Engineer: The site on this bacterial DUF4258 domain-containing protein is mostly strands, mixing greasy side chains with charges and backbone groups that can take hydrogen bonds. How does an antibody Fv satisfy them together?

The target is: MTTQFTGMKIFSTTLARDREAMGDNITRWIHDNQQLEIVDKIVTQSSDKEFHCLTITLFYRERPRP

The starting Fv is: VH: QITLKESGPTLVKPTQTLTLTCTFSGFSLSTDITIDSWIRQPPGKALEWLAFIVRKDLKANNPSLKSRLTVTKDTSKNQVVLTMTNMDPVDTATYYCARGGHAILDEYWGQGTLVTVSS VL: DIQMTQSPSSLSTSVGDRVTITCRASQGIQSELAWYQQKPGKAPKLLIYEASRLASGVASRFSGSGSGTDFTFTISSLQPEDVATYFCQQYFKNPFTFGQGTKLEIK

Analyst: The structures and binding outcomes here are all predictions, with no measured affinities behind them. In the starting model, the Fv covers target F5, M8, I10, I42 and F59, and forms salt bridges with K9, D40 and E62. I call antibody residues heavy or light, numbered sequentially along each chain; the others belong to the target.

Engineer: Light N94, in CDR-L3, rests against target T6, and their backbones share a hydrogen bond. What happens to affinity with light N94A?

Analyst: Predicted affinity rises sharply, and the mutation is carried forward. Alanine keeps those T6 contacts. Light F92 stops packing against target Y60, but heavy V54 reaches F59, heavy L58 reaches T3, and heavy K59 pairs backbones with T3. A smaller side chain probably lets the neighboring heavy loop settle against the target's first strand.

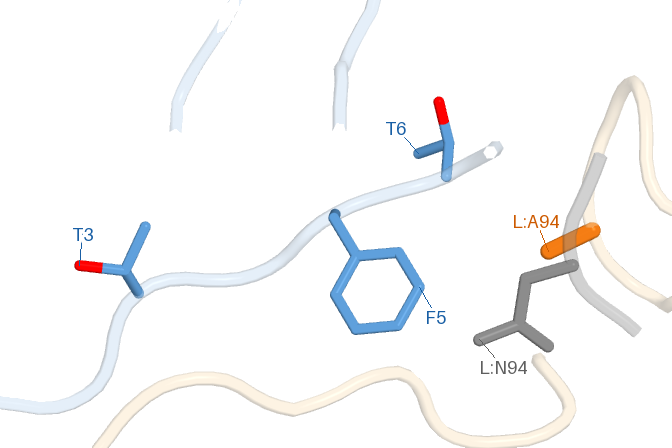
Light N94A, with the old side chain gray, the new one orange, and target T3, F5 and T6 blue. Each close-up shows one of several predicted models, with close polar atoms joined by dashes; only those that persist from model to model count as bonds in the text.

Engineer: Heavy F52, in CDR-H2, lies against target F5 and M8. Any binding benefit from heavy F52L?

Analyst: None; it's a predicted liability. Leucine touches the same residues, but heavy L58 leaves T3 and heavy K59 loses its backbone bonds to T3 and F5. The ring may help position this loop along the strand.

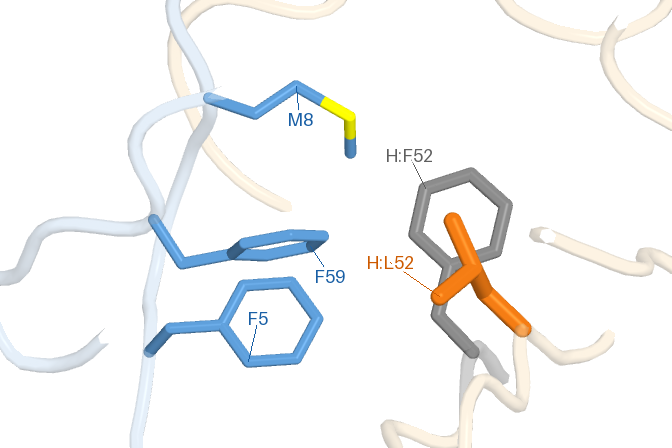
Heavy F52L beside target F5, M8 and F59.

Engineer: Light A94 has the packing and backbone bond with target T6. Is light A94Q an upgrade over the best design so far?

Analyst: No, it's a predicted downgrade. Glutamine keeps the backbone bond and adds a hydrogen bond to the F5 backbone, but stops packing against T6. Nearby contacts shuffle, with heavy L58 leaving T3. Like asparagine, it may be too bulky here.

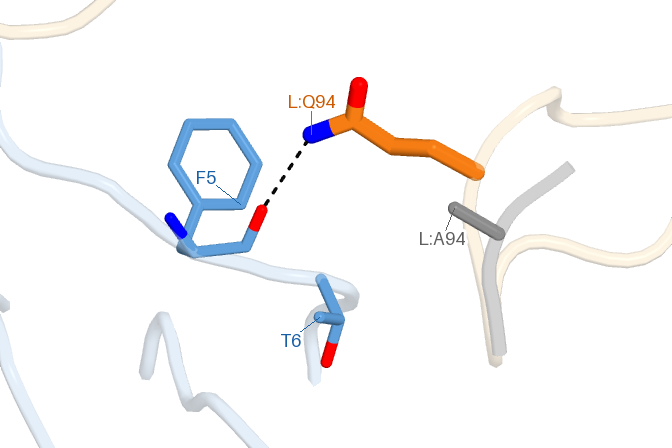
Light A94Q with target F5 and T6.

Engineer: Light F96, in CDR-L3, covers target F5, T6 and G7. Describe the binding consequence of light F96S.

Analyst: Decline, as modelled. Serine makes no lasting target contact, and heavy L105 comes off I10. Glycine leaves the target backbone exposed, and a broad ring probably covers it as serine cannot.

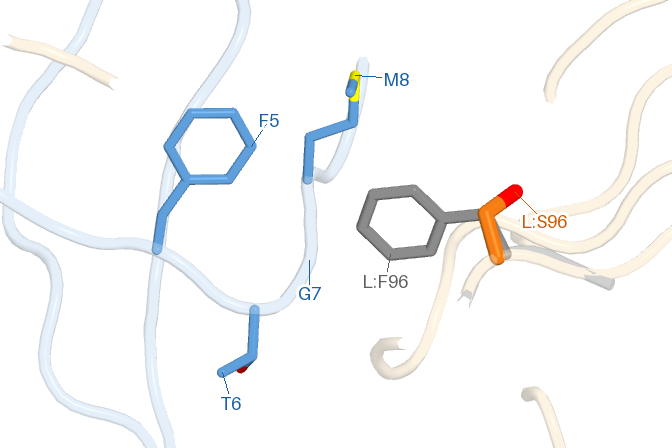
Light F96S near target F5, T6, G7 and M8.

Engineer: Heavy F52 touches target F5 and M8, while heavy R55 forms a salt bridge with D40. What happens to affinity with heavy F52V+R55N?

Analyst: Computed affinity falls. Valine reaches only F5, asparagine finds no stable partner, and heavy H102 loses its backbone bond to T44. Lost packing and lost charge pairing could each matter, but this round cannot separate them.

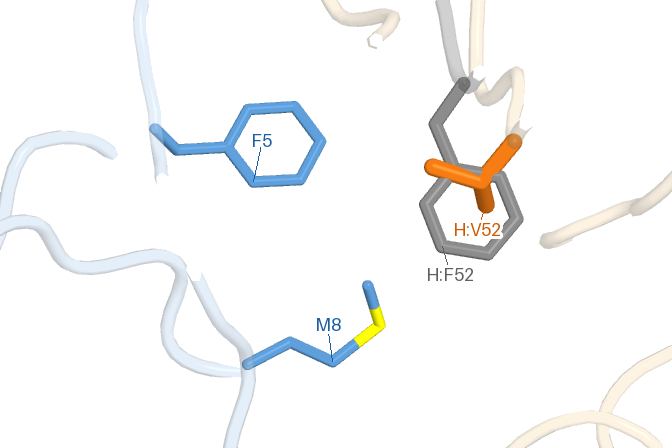
Heavy F52V with target F5 and M8.

Engineer: Back to light F96, over target F5, T6 and G7. Any binding benefit from light F96L?

Analyst: None; it's a large predicted liability. Leucine has no consistent target contact, and despite some gains elsewhere, heavy K59 loses its backbone pairing with T3 and F5. Hydrophobicity alone seems insufficient without the ring's shape. The contacts don't clearly explain why it fares worse than serine.

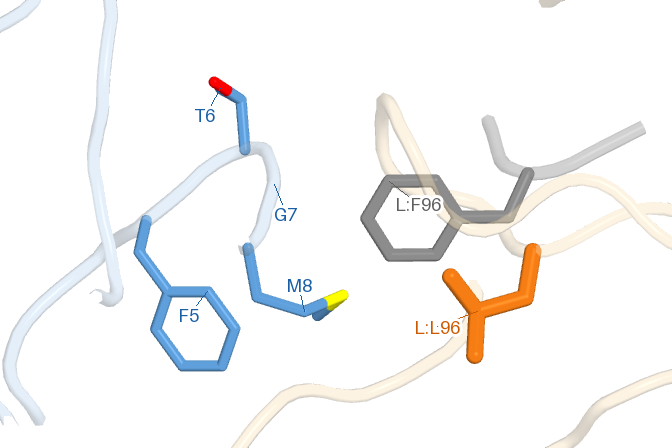
Light F96L beside target F5, T6, G7 and M8.

Engineer: Heavy A60, in CDR-H2, touches target F5; light E32, in CDR-L1, leans on K9 and pairs with its charge. Is heavy A60I + light E32Y an upgrade?

Analyst: No, it's a steep downgrade in the predictions. Isoleucine still touches F5. Tyrosine lies against K9 and hydrogen-bonds to W29, without the salt bridge. Heavy K59 again loses its backbone pairing. Crowding near F5 is plausible, though either mutation could be responsible.

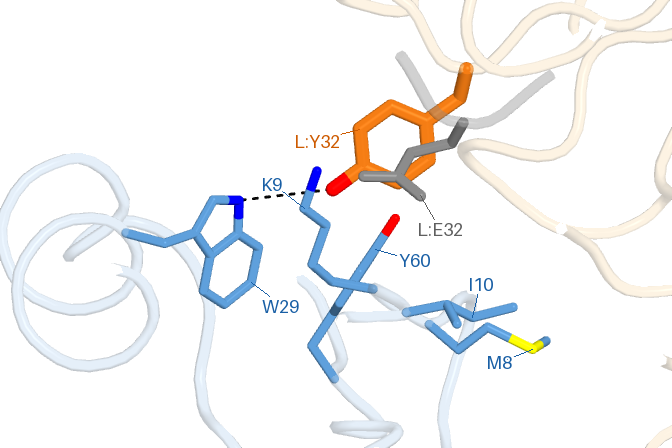
Light E32Y among target M8, K9, I10, W29 and Y60.

Engineer: Heavy I35, in CDR-H1, contacts target M8 and F59. A verdict on heavy I35L?

Analyst: Improvement, as predicted, so it joins light N94A in the best design so far. Leucine has the same partners, so the contacts don't explain the gain. Its different branching may fit this greasy patch more comfortably.

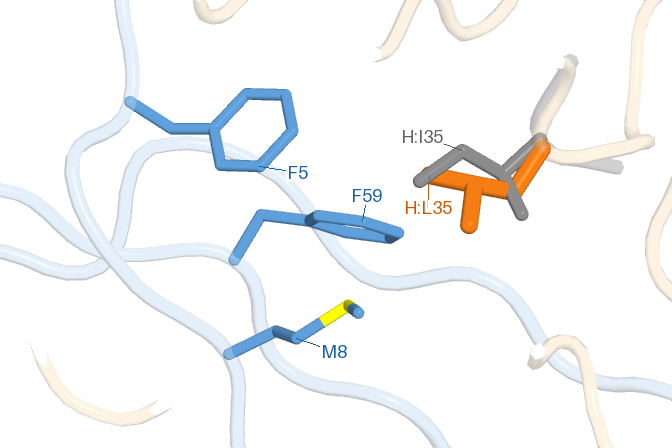
Heavy I35L with target F5, M8 and F59.

Engineer: Light E50, in CDR-L2, sits against target K9 and I10, with a salt bridge to K9 and a hydrogen bond to the I10 backbone. Light F92's backbone bonds to Y60. What happens to affinity with light E50Y+F92H?

Analyst: Predicted affinity falls. Tyrosine keeps the I10 contacts and reaches S12, but the salt bridge goes, as do light Y49's packing against I10 and bond to S12. Histidine keeps the Y60 bond and pairs backbones with M8. Losing the charge may be the cost, but neither mutation is isolated.

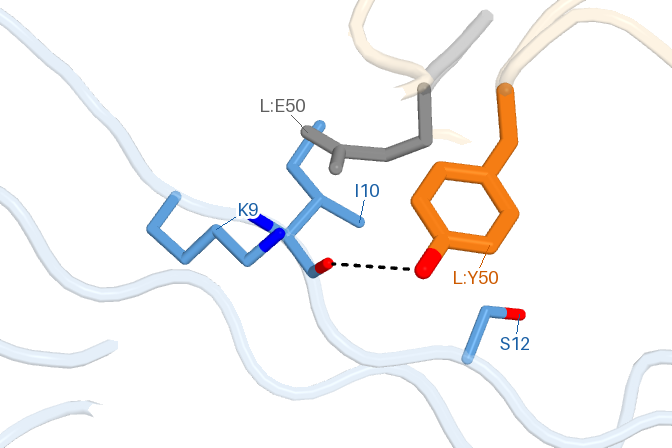
Light E50Y beside target K9, I10 and S12.

Engineer: Heavy D57, in CDR-H2, pairs backbones with target T3, and light E32 has its packing and salt bridge with K9. Any binding benefit from heavy D57N + light E32N?

Analyst: Yes, a predicted benefit, and both are kept. Heavy N57 holds T3 and adds a hydrogen bond to the M1 backbone. Light N32 trades K9 for bonds to Y60 and the M8 backbone. With light E50 still pairing with K9, that trade may be cheap, although the credit belongs to the mutations jointly.

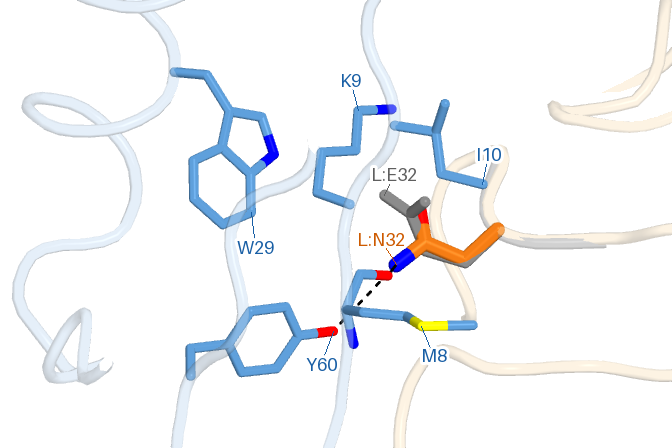
Light E32N among target M8, K9, I10, W29 and Y60.

Engineer: Heavy A60 still rests against target F5. Is heavy A60K an upgrade over the best design so far?

Analyst: No, it's a major predicted downgrade. Lysine touches F5 and bonds to its backbone, but the loop's contacts rearrange: some appear, while heavy V54, L58 and K59 lose packing against F59, T3 and T2, respectively. A long, charged side chain probably fits poorly here.

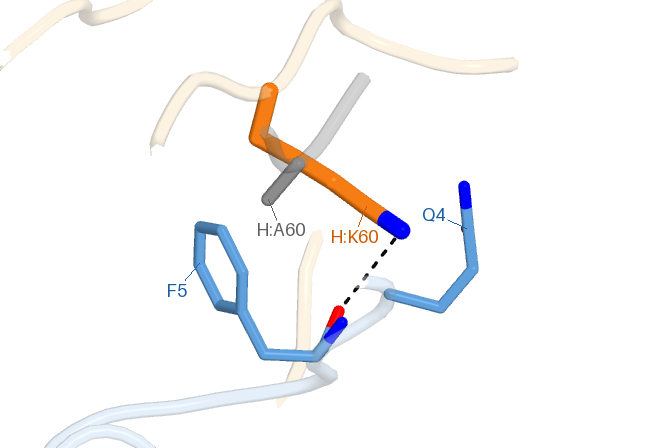
Heavy A60K with target Q4 and F5.

Engineer: Heavy H102, in CDR-H3, bonds through its backbone to target T44 and T55 and lies against Q45 and S46. What is the consequence of heavy H102L?

Analyst: None, by prediction, so histidine stays. Leucine touches M8 instead, and heavy I104 picks up the T44 bond while leaving I10 and I42. The loop seems able to rearrange at little net cost.

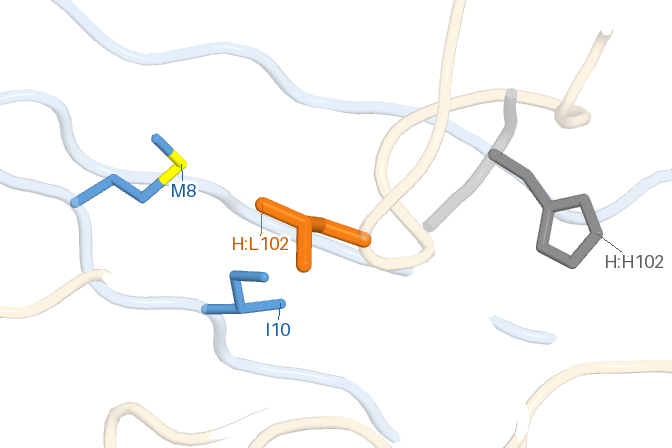
Heavy H102L near target M8 and I10, with the old binder laid onto the new pose.

Engineer: With heavy A60 against target F5, and heavy H102 at T44, Q45, S46 and T55, what happens to affinity with heavy A60L+H102L?

Analyst: Modelled affinity falls. Heavy L60 touches T3 and F5, heavy L102 has no settled contact, and heavy V54 and L58 come off F59 and T3. Since heavy H102L alone is about neutral, heavy A60L is the likelier cause, again suggesting crowding.

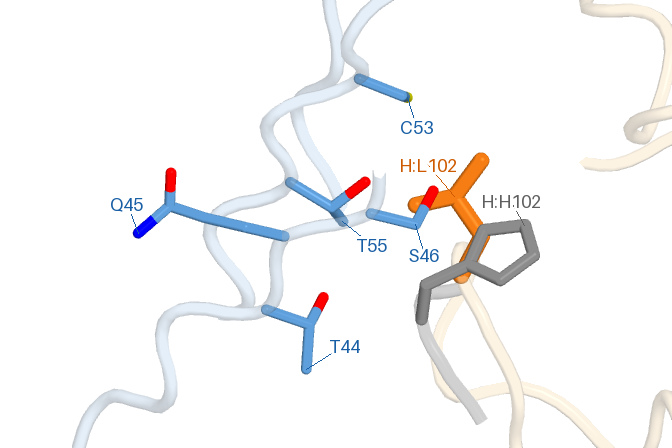
Heavy H102L with target T44, Q45, S46, C53 and T55.

Engineer: Heavy A103, in CDR-H3, only grazes target I10 and T55. Any binding benefit from heavy A103T?

Analyst: No predicted benefit, no harm, and alanine stays. Threonine brushes the same residues, probably too lightly to matter.

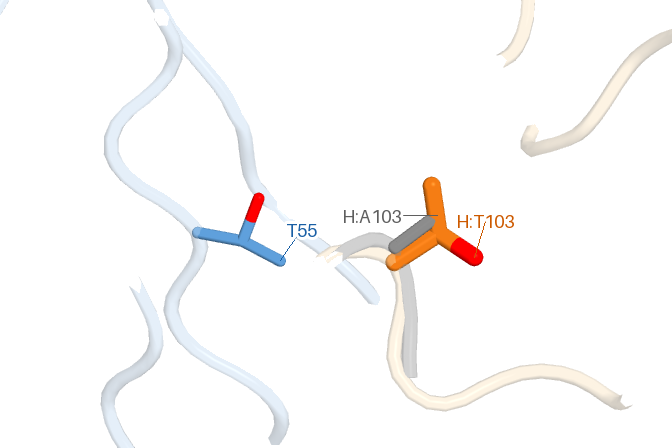
Heavy A103T near target T55.

Engineer: Heavy N61, in CDR-H2, hardly reaches target Q4. Is heavy N61D an upgrade?

Analyst: No, it's a predicted sideways move and isn't kept. Aspartate is just as marginal at Q4, so its charge apparently has little to act on.

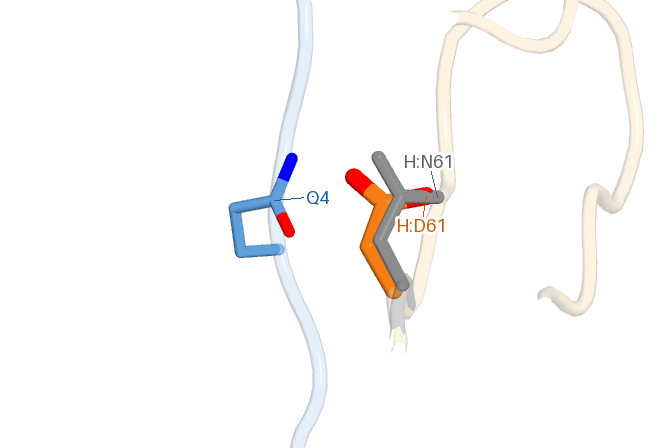
Heavy N61D near target Q4.

Engineer: Light F92, in CDR-L3, bonds through its backbone to target Y60. A verdict on light F92E?

Analyst: Decline, as computed. Glutamate adds a side-chain bond to Y60, but light Q30 loses its bond to N33, and light E50 its bond to the I10 backbone. Replacing the ring with a charge may unsettle the neighboring loops.

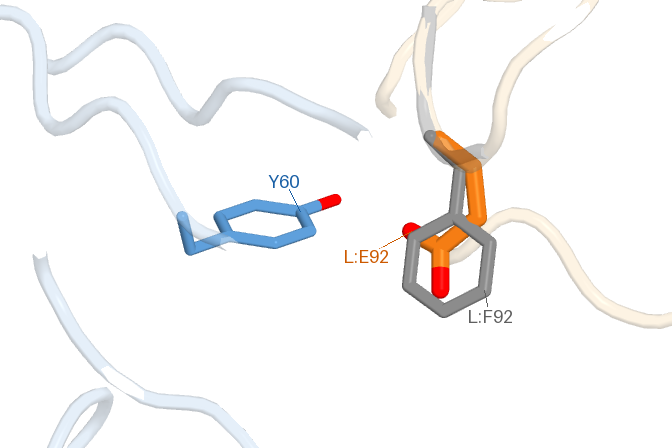
Light F92E beside target Y60.

Engineer: Which design comes out best overall?

Analyst: The one carrying heavy I35L+D57N and light E32N+N94A. It is predicted to bind far better than the start, with a confidently modelled interface.

Its sequence is: VH: QITLKESGPTLVKPTQTLTLTCTFSGFSLSTDITLDSWIRQPPGKALEWLAFIVRKNLKANNPSLKSRLTVTKDTSKNQVVLTMTNMDPVDTATYYCARGGHAILDEYWGQGTLVTVSS VL: DIQMTQSPSSLSTSVGDRVTITCRASQGIQSNLAWYQQKPGKAPKLLIYEASRLASGVASRFSGSGSGTDFTFTISSLQPEDVATYFCQQYFKAPFTFGQGTKLEIK

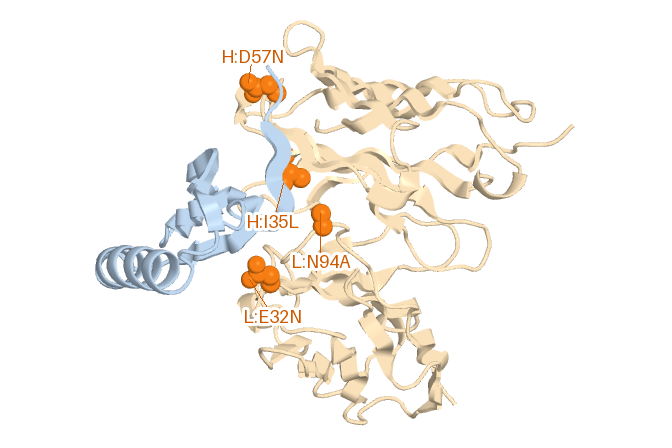
The whole final complex, with the target pale blue, the binder pale orange, and side chains that differ from the start as orange spheres.

Engineer: So what does this target want from a binder?

Analyst: The predictions favor hydrophobic cover over target F5, M8 and F59, with leucine at heavy 35 and aromatic rings at heavy 52 and light 96. They favor small alanines at light 94 and heavy 60, probably leaving room for backbone pairing along the target's first strand.

Around that core, the favored design keeps heavy R55 against D40, light E50 against K9 and phenylalanine at light 92, plus asparagines at heavy 57 and light 32. The evidence for those charges and asparagines comes only from paired mutations. Heavy 61, 102 and 103 tolerate the substitutions tried, without gain. The predictions argue against removing the rings, adding bulk beside target F5 and T6, or gaining a hydrogen bond at the expense of the surrounding contacts.